Student: The target is the NTP pyrophosphohydrolase MazG putative catalytic core domain-containing protein from a Prolixibacteraceae bacterium: METVAVEGKSLNQLSELCHSIAKEKGFWDEKRNIGEALMLVVTELAEAMEAHRKQDDANFKEELADTFIRLLDLCGGLGIDIEEEIHQKTLVNKKRPYKHGKIC

The starting binder is a nanobody, numbered sequentially along its chain: QVQLVESGGGLVQPGGRLRLSCAASGFTSKIRLMQWYRQSPGTERELVAAIISLNGATDYGDSVKGRFTISRDNAKTTVYLEMNSLKPEDTATYYCSARTRYDRYWGRGTQVTVSS

Backbone model:
């Protein structure tokens, strides 16, 4: 694949794309350790935090992109319908009271 | 050339202690995750412990949790495995592994034998 177009794709379509690329690169040839996969996501976020502290805006954005790529690949590999999960959580979140209405 | 060199293996009695070291050198990309794996003949390689280089977060395999501790020396990119309350079941070759953004690297391994 000489180019990879992401514009206009749904989140589930991006998940399928990220997962297909990961499979092509052999990352799913053996049983995937889910704990390790999650720790790798944490490494991307840790690097994003460091980039932010150093005002390295380019690397900050790159680490955020890598975070999404890893999560979307994982969702694709596990068969998670991430759009549906987000939809349900968004409905719940829209019904939350204003910040002042929360009991601390 | 990228190298991971394990040391500290040996023969120890049940209930004993060992400390393994893994020295990383020659890396041109930042190491993000350091891990210990182990393998006995005829078995699959299993994750023992992992540490995230930047924030120090750790994880352990169920069989070693509470007995083994992974730690690091940020100045030298060296990772350690403190092994306490050793059991015959811990007998294995222990491999160091490092993950960069895109790649994984393996050491050659060090033997730990727990026997009377």
């Amino acid at each position: 694949m000489e180019t990879v177009a992401v514009e206009g794709k749904s989140l589930n379509q991006l998940s399928e794309l990220c997962h297909s690329i990961a499979k092509e690169k052999g990352f799913w040839d053996e049983k995937r350790n889910i704990g390790e996969a999650l720790m790798l996501v944490v490494t991307e976020l840790a690097e994003a935090m460091e980039a932010h502290r150093k005002q390295d805006d380019a690397n900050f954005k790159e680490e955020l992109a890598d975070t999404f790529i890893r999560l979307l690949d994982l969702c694709g590999g596990l068969g998670i319908d991430i759009e549906e999960e987000i939809h349900q959580k968004t409905l719940v979140n829209k019904k939350r009271p204003y910040k002042h209405g929360k009991i601390c | 050339q990228v190298q991971l060199v394990e040391s500290g293996g040996g023969l120890v009695q049940p209930g004993g202690r060992l400390r393994l070291s893994c020295a990383a050198s020659g890396f041109t990309s930042k190491i993000r995750l350091m891990q210990w794996y182990r393998q006995s003949p005829g078995t699959e390689r299993e994750l023992v412990a992992a540490i995230i280089s930047l924030n120090g977060a750790t994880d352990y395999g169920d069989s070693v949790k509470g007995r083994f501790t992974i730690s690091r020396d940020n100045a030298k990119t060296t990772v350690y495995l403190e092994m306490n309350s050793l059991k015959p079941e811990d007998t294995a070759t222990y491999y160091c592994s490092a993950r960069t953004r895109y790649d994984r690297y393996w050491g050659r391994g060090t033997q730990v034998t727990v026997s009377s």

Tutor: All the structures and effects here are computed predictions about the interface, not measurements.

Student: Would K30H in the binder's CDR1 disrupt binding?

Tutor: No, predicted binding looks undisturbed. K30 forms a salt bridge with target E47, and H30 hydrogen-bonds to it instead, apparently an adequate replacement. The starting design remains the reference for the next round.

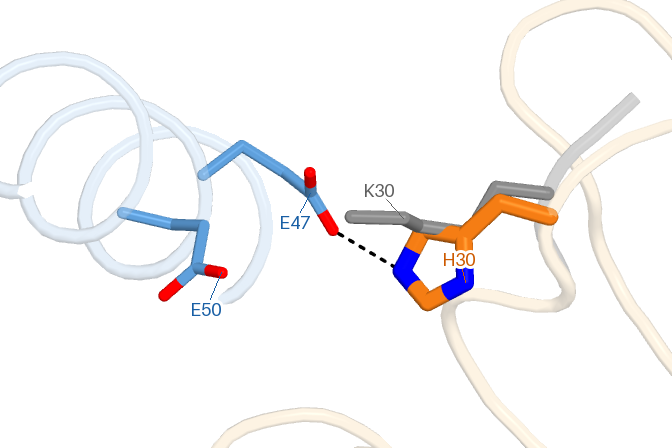
K30H near target E47 and E50, with the old side chain gray, the new one orange and target residues blue. Dashes in these pictures mark polar contacts in a single prediction; the description keeps to bonds found in a majority of the models.

Student: If you tried I52Q in CDR2, what would you anticipate?

Tutor: A steep predicted decline. I52 rests against target M39, V42 and T43, whereas the variant has no reliable pose. A polar amide probably suits that largely nonpolar patch poorly.

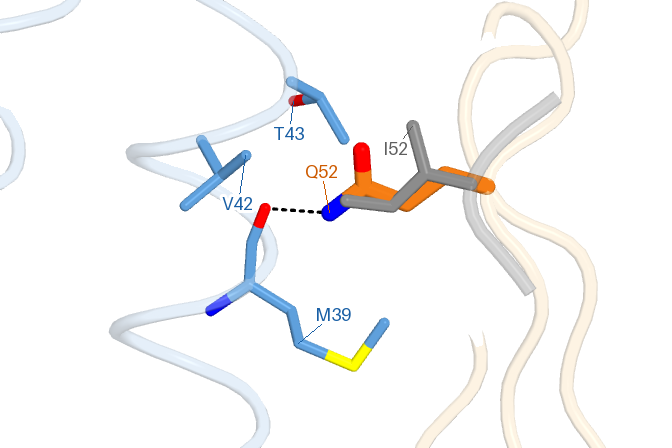
I52Q with target M39, V42 and T43.

Student: Does D59Y, also in CDR2, enhance affinity over the reference?

Tutor: Yes, the computed affinity improves. D59 touches only target M39, while Y59 covers G35 too, and binder L47 gains contacts with target N33 and E36. Glycine leaves room for a ring against the helix, and shedding a negative charge may help on this acidic surface. D59Y joins the reference.

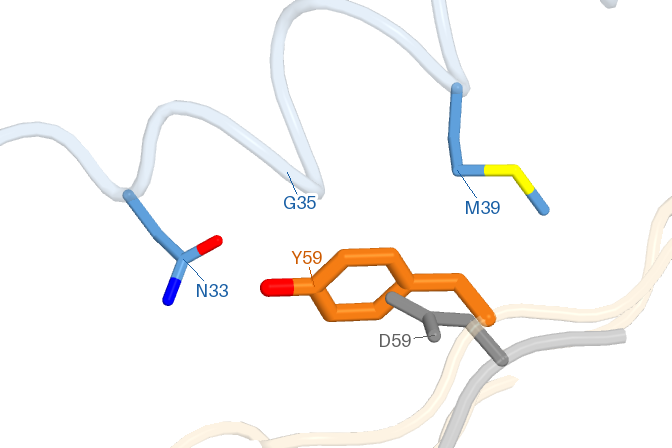
D59Y with target N33, G35 and M39.

Student: Would I51F/I52K disrupt binding?

Tutor: Yes, severely in the prediction, which yields no trustworthy pose. Binder I51 has no stable target contact, but K52 would bring a charge to the M39, V42 and T43 patch. That is a plausible cause, though the two substitutions cannot be separated.

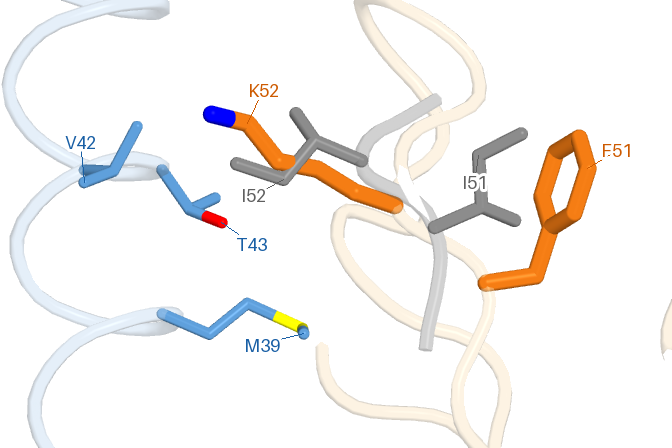
I51F/I52K with target M39, V42 and T43.

Student: What would you expect from I52R?

Tutor: A decline in modelled binding. R52 keeps target V42 and T43, even hydrogen-bonding to T43, but loses M39. Binder L33 and L47 also lose target L40 and N33, respectively. Despite small gains elsewhere, the long side chain seems to unsettle the surrounding packing.

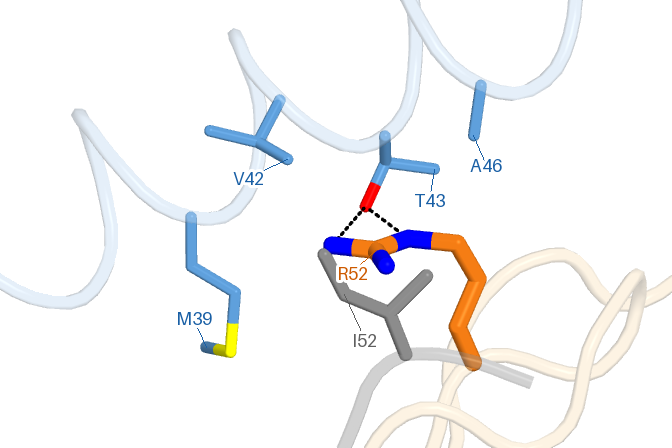
I52R with target M39, V42, T43 and A46.

Student: Does L33Y/I51D show enhanced affinity?

Tutor: No, predicted affinity is greatly diminished, with no dependable pose. In CDR1, L33 lies against target M39 and L40, where tyrosine may be too bulky. Aspartate at binder position 51 could also disturb the nanobody's own core, so either might be responsible.

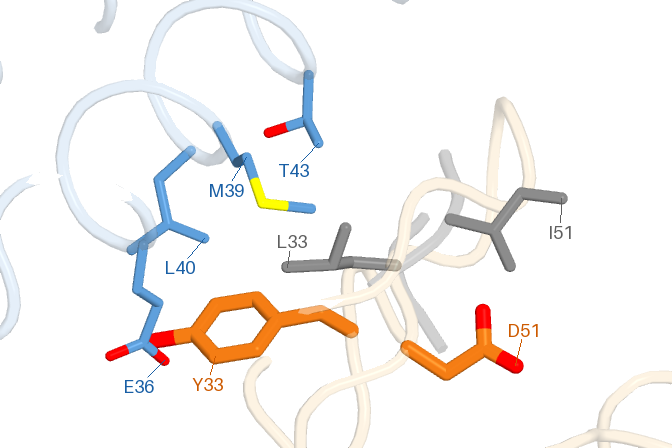
L33Y/I51D with target E36, M39, L40 and T43.

Student: Would A50Q/R104Q disrupt binding?

Tutor: Yes, a large loss is predicted, and the pose becomes uncertain. A50 in CDR2 only grazes target M39, and R104 in CDR3 forms a salt bridge with target E36. Crowding at the first site, lost charge at the second, or both could account for it.

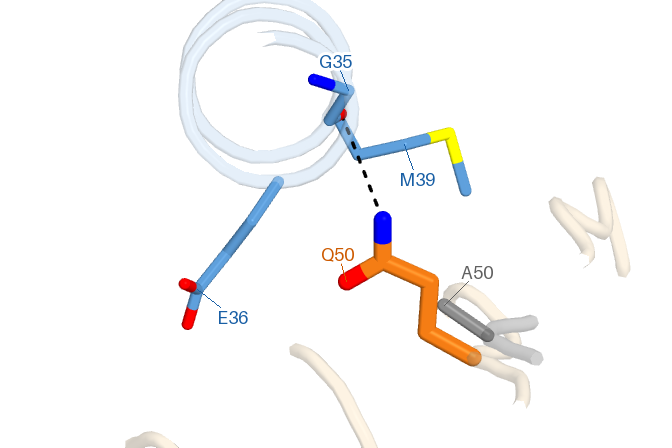
A50Q with target G35, E36 and M39.

Student: What would you anticipate for I52F/N55S in CDR2?

Tutor: A sharp computed decline, without a credible pose. N55 merely brushes target V42 and A46, so I suspect the ring is too large for the spot I52 fills, but this pair doesn't isolate it.

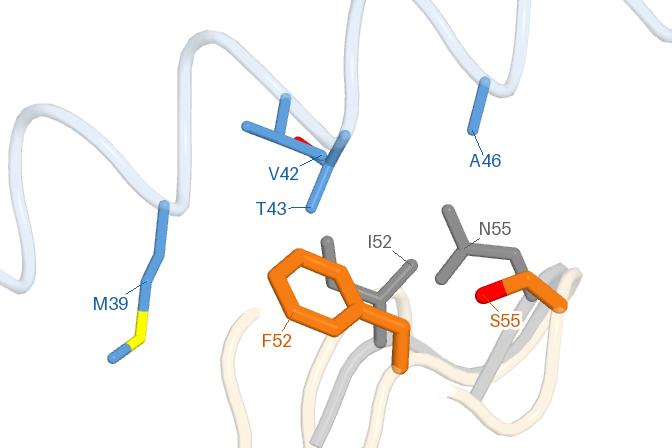
I52F/N55S with target M39, V42, T43 and A46.

Student: Does R101L in CDR3 improve affinity?

Tutor: No, predicted affinity falls heavily, and no pose is convincing. R101 hydrogen-bonds to target N59 and forms salt bridges with E62, E63 and D66. Leucine can do neither, so this acidic cluster likely needs a positive partner.

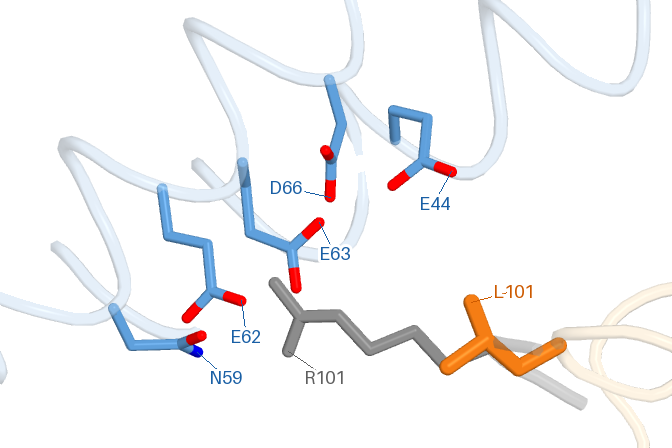
R101L with target E44, N59, E62, E63 and D66.

Student: Would Y59A disrupt binding?

Tutor: Yes, modelled binding weakens. A59 still touches target M39 but no longer reaches G35, which suggests the ring's coverage matters. A new salt bridge between binder K30 and target E50 doesn't make up the difference.

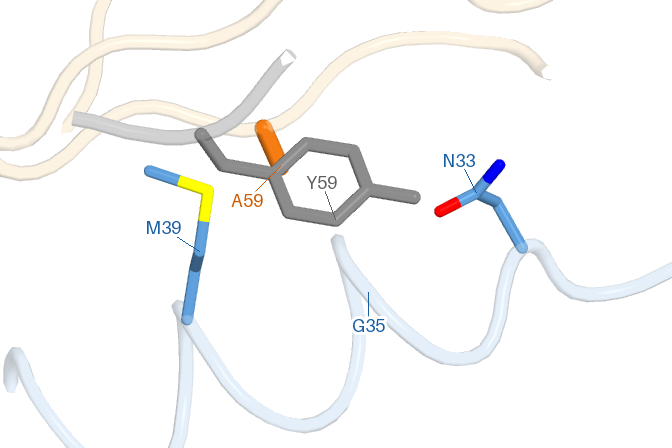
Y59A with target N33, G35 and M39.

Student: If you tried I52V, what would you anticipate?

Tutor: A predicted improvement. V52 keeps target V42 and T43 while giving up M39, and binder L33 loses target L40. Those losses don't explain the gain, though a smaller branched side chain may sit more comfortably here. I52V is carried forward.

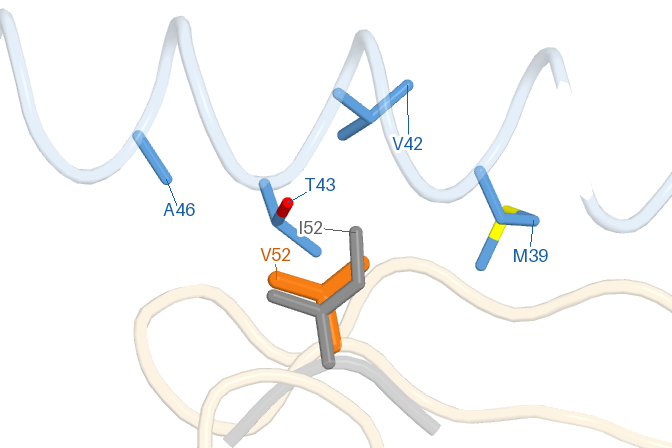
I52V with target M39, V42, T43 and A46.

Student: Does V52W/Y102R enhance affinity over that reference?

Tutor: No, computed affinity is far lower, and the binder cannot be placed with confidence. Tryptophan probably overfills valine's spot against target V42 and T43. Y102 in CDR3 has only a glancing contact with target E62, but its replacement could also contribute.

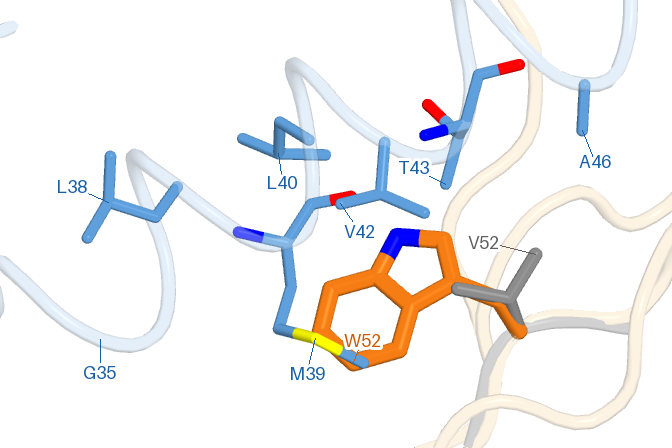
V52W, laid onto the earlier design's pose, with target G35, L38, M39, L40, V42, T43 and A46.

Student: Would R32Q in CDR1 disrupt binding?

Tutor: Yes, it is predicted to weaken. R32 lies along target T43 and E47 and forms salt bridges with E44 and E63, whereas Q32 keeps only T43. Binder R101 picks up target E44 but drops E62, so the missing charge seems to go uncompensated.

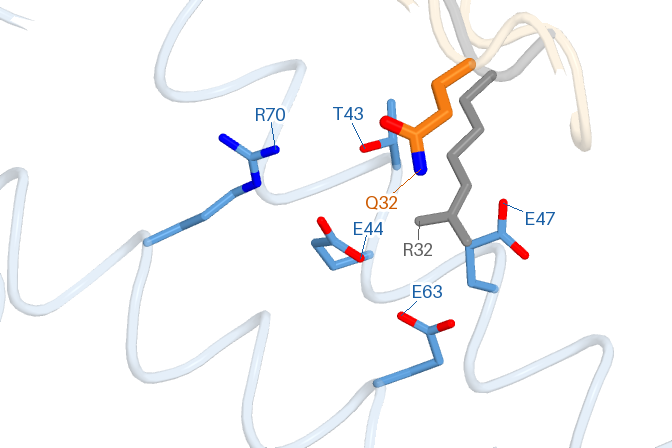
R32Q with target T43, E44, E47, E63 and R70.

Student: What would you expect from L33I?

Tutor: A decline in computed binding. Both side chains touch target M39 and T43, but binder R32 loses its contact with T43. Isoleucine branches closer to the backbone, which may nudge its neighbour out of place.

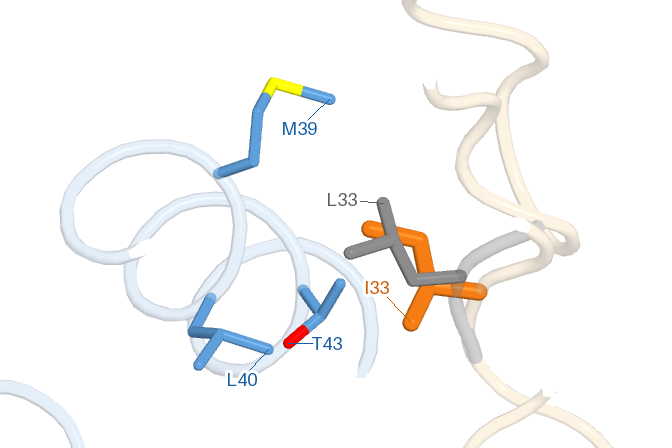
L33I with target M39, L40 and T43.

Student: Does I51T show enhanced affinity?

Tutor: No, predicted affinity is comparable. I51 has no lasting target contact and T51 just skims target M39, so the position seems to add little directly. Binder L33 regains target L40, but the reference stays unchanged.

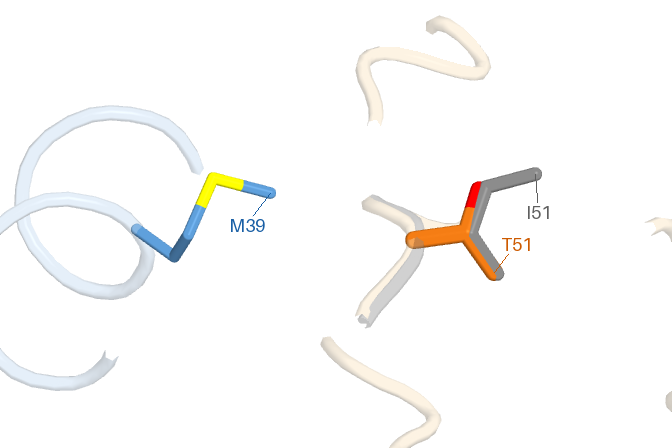
I51T with target M39.

Student: Would Y59N disrupt binding?

Tutor: Yes, predicted binding drops sharply. Like alanine, asparagine keeps target M39 and loses G35, again pointing to the value of the ring. The contacts don't explain why this loss is so much larger.

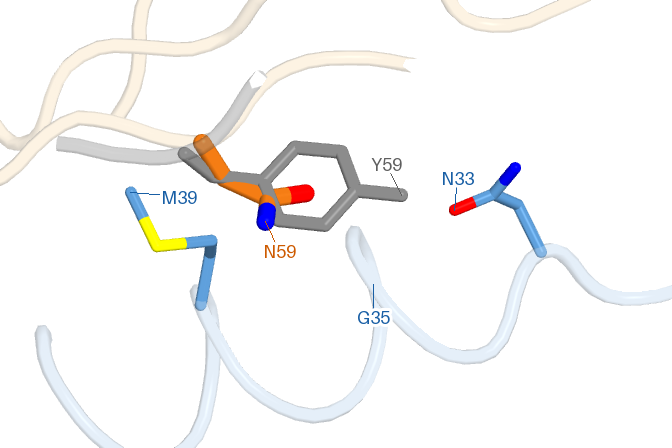
Y59N with target N33, G35 and M39.

Student: If you tried R99F in CDR3, what would you anticipate?

Tutor: An improvement in modelled binding. R99 forms a salt bridge with target E36 and touches L40. F99 packs against both, and binder L33 regains L40 too. With binder R104 available to pair with E36, nonpolar coverage is probably worth more here than another charge. R99F enters the reference.

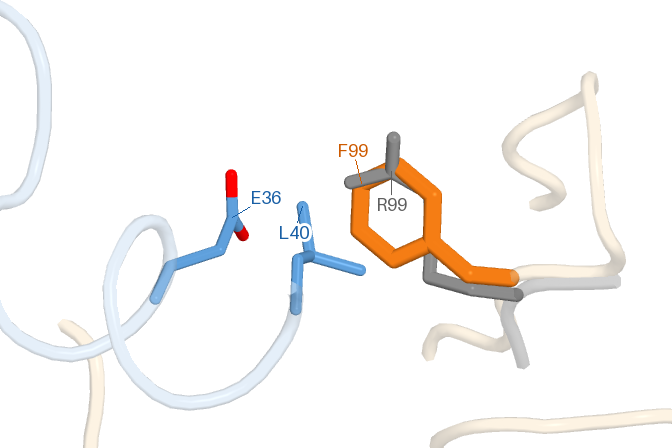
R99F with target E36 and L40.

Student: Does S53I/R101K enhance affinity?

Tutor: Yes, predicted affinity rises. K101 keeps the salt bridges to target E63 and D66, trades E62 for E44, and adds a backbone hydrogen bond with target R70, while binder L54 loses target E50. In CDR2, neither S53 nor I53 makes a steady target contact. Lysine may suit the acidic cluster better, but I53 could act indirectly, so neither gets sole credit. Both are kept.

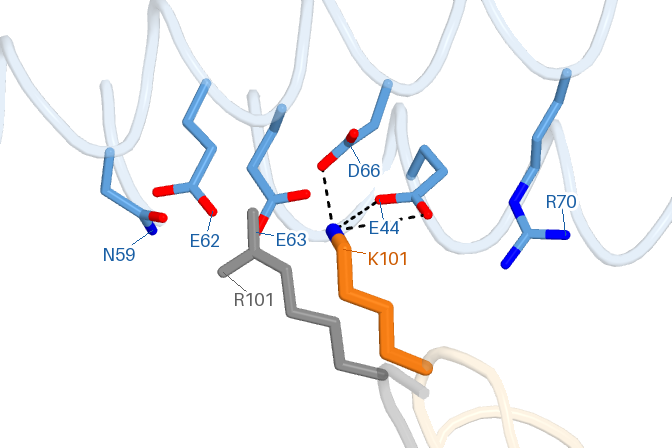
R101K with target E44, N59, E62, E63, D66 and R70.

Student: Which design is best overall?

Tutor: The one carrying I52V/S53I/D59Y/R99F/R101K, which has a confidently modelled interface and is predicted to bind far better than the start: QVQLVESGGGLVQPGGRLRLSCAASGFTSKIRLMQWYRQSPGTERELVAAIVILNGATYYGDSVKGRFTISRDNAKTTVYLEMNSLKPEDTATYYCSAFTKYDRYWGRGTQVTVSS

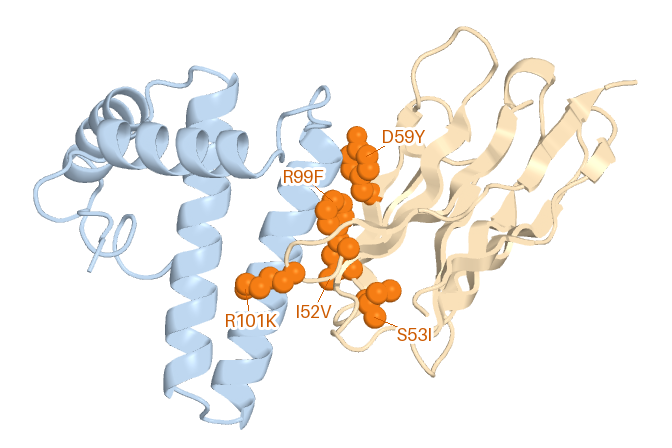
The whole final complex, with the target pale blue, the binder pale orange and side chains that differ from the start as orange spheres.

Student: So what does this target want from a binder?

Tutor: The predictions favor close nonpolar packing along the target helix bearing G35, M39, L40, V42 and T43, with positive charges facing the nearby acids.

For packing, they favor a small branched valine at binder position 52, leucine over isoleucine at 33, tyrosine at 59 across target G35 and M39, and phenylalanine at 99 against target E36 and L40. For charge, they favor arginine at binder position 32, facing target E44, E47 and E63, and a basic residue at 101, facing E63 and D66. Binder Q35, Y37 and R104 supply polar partners for target E36, though none is tested alone. Binder positions 30 and 51 tolerate histidine and threonine, respectively.

The predictions argue against removing the charge at 32 or 101, shrinking the tyrosine at 59, or putting long polar or charged side chains at 52. Large rings at 52 also look risky, although they appear only alongside other substitutions.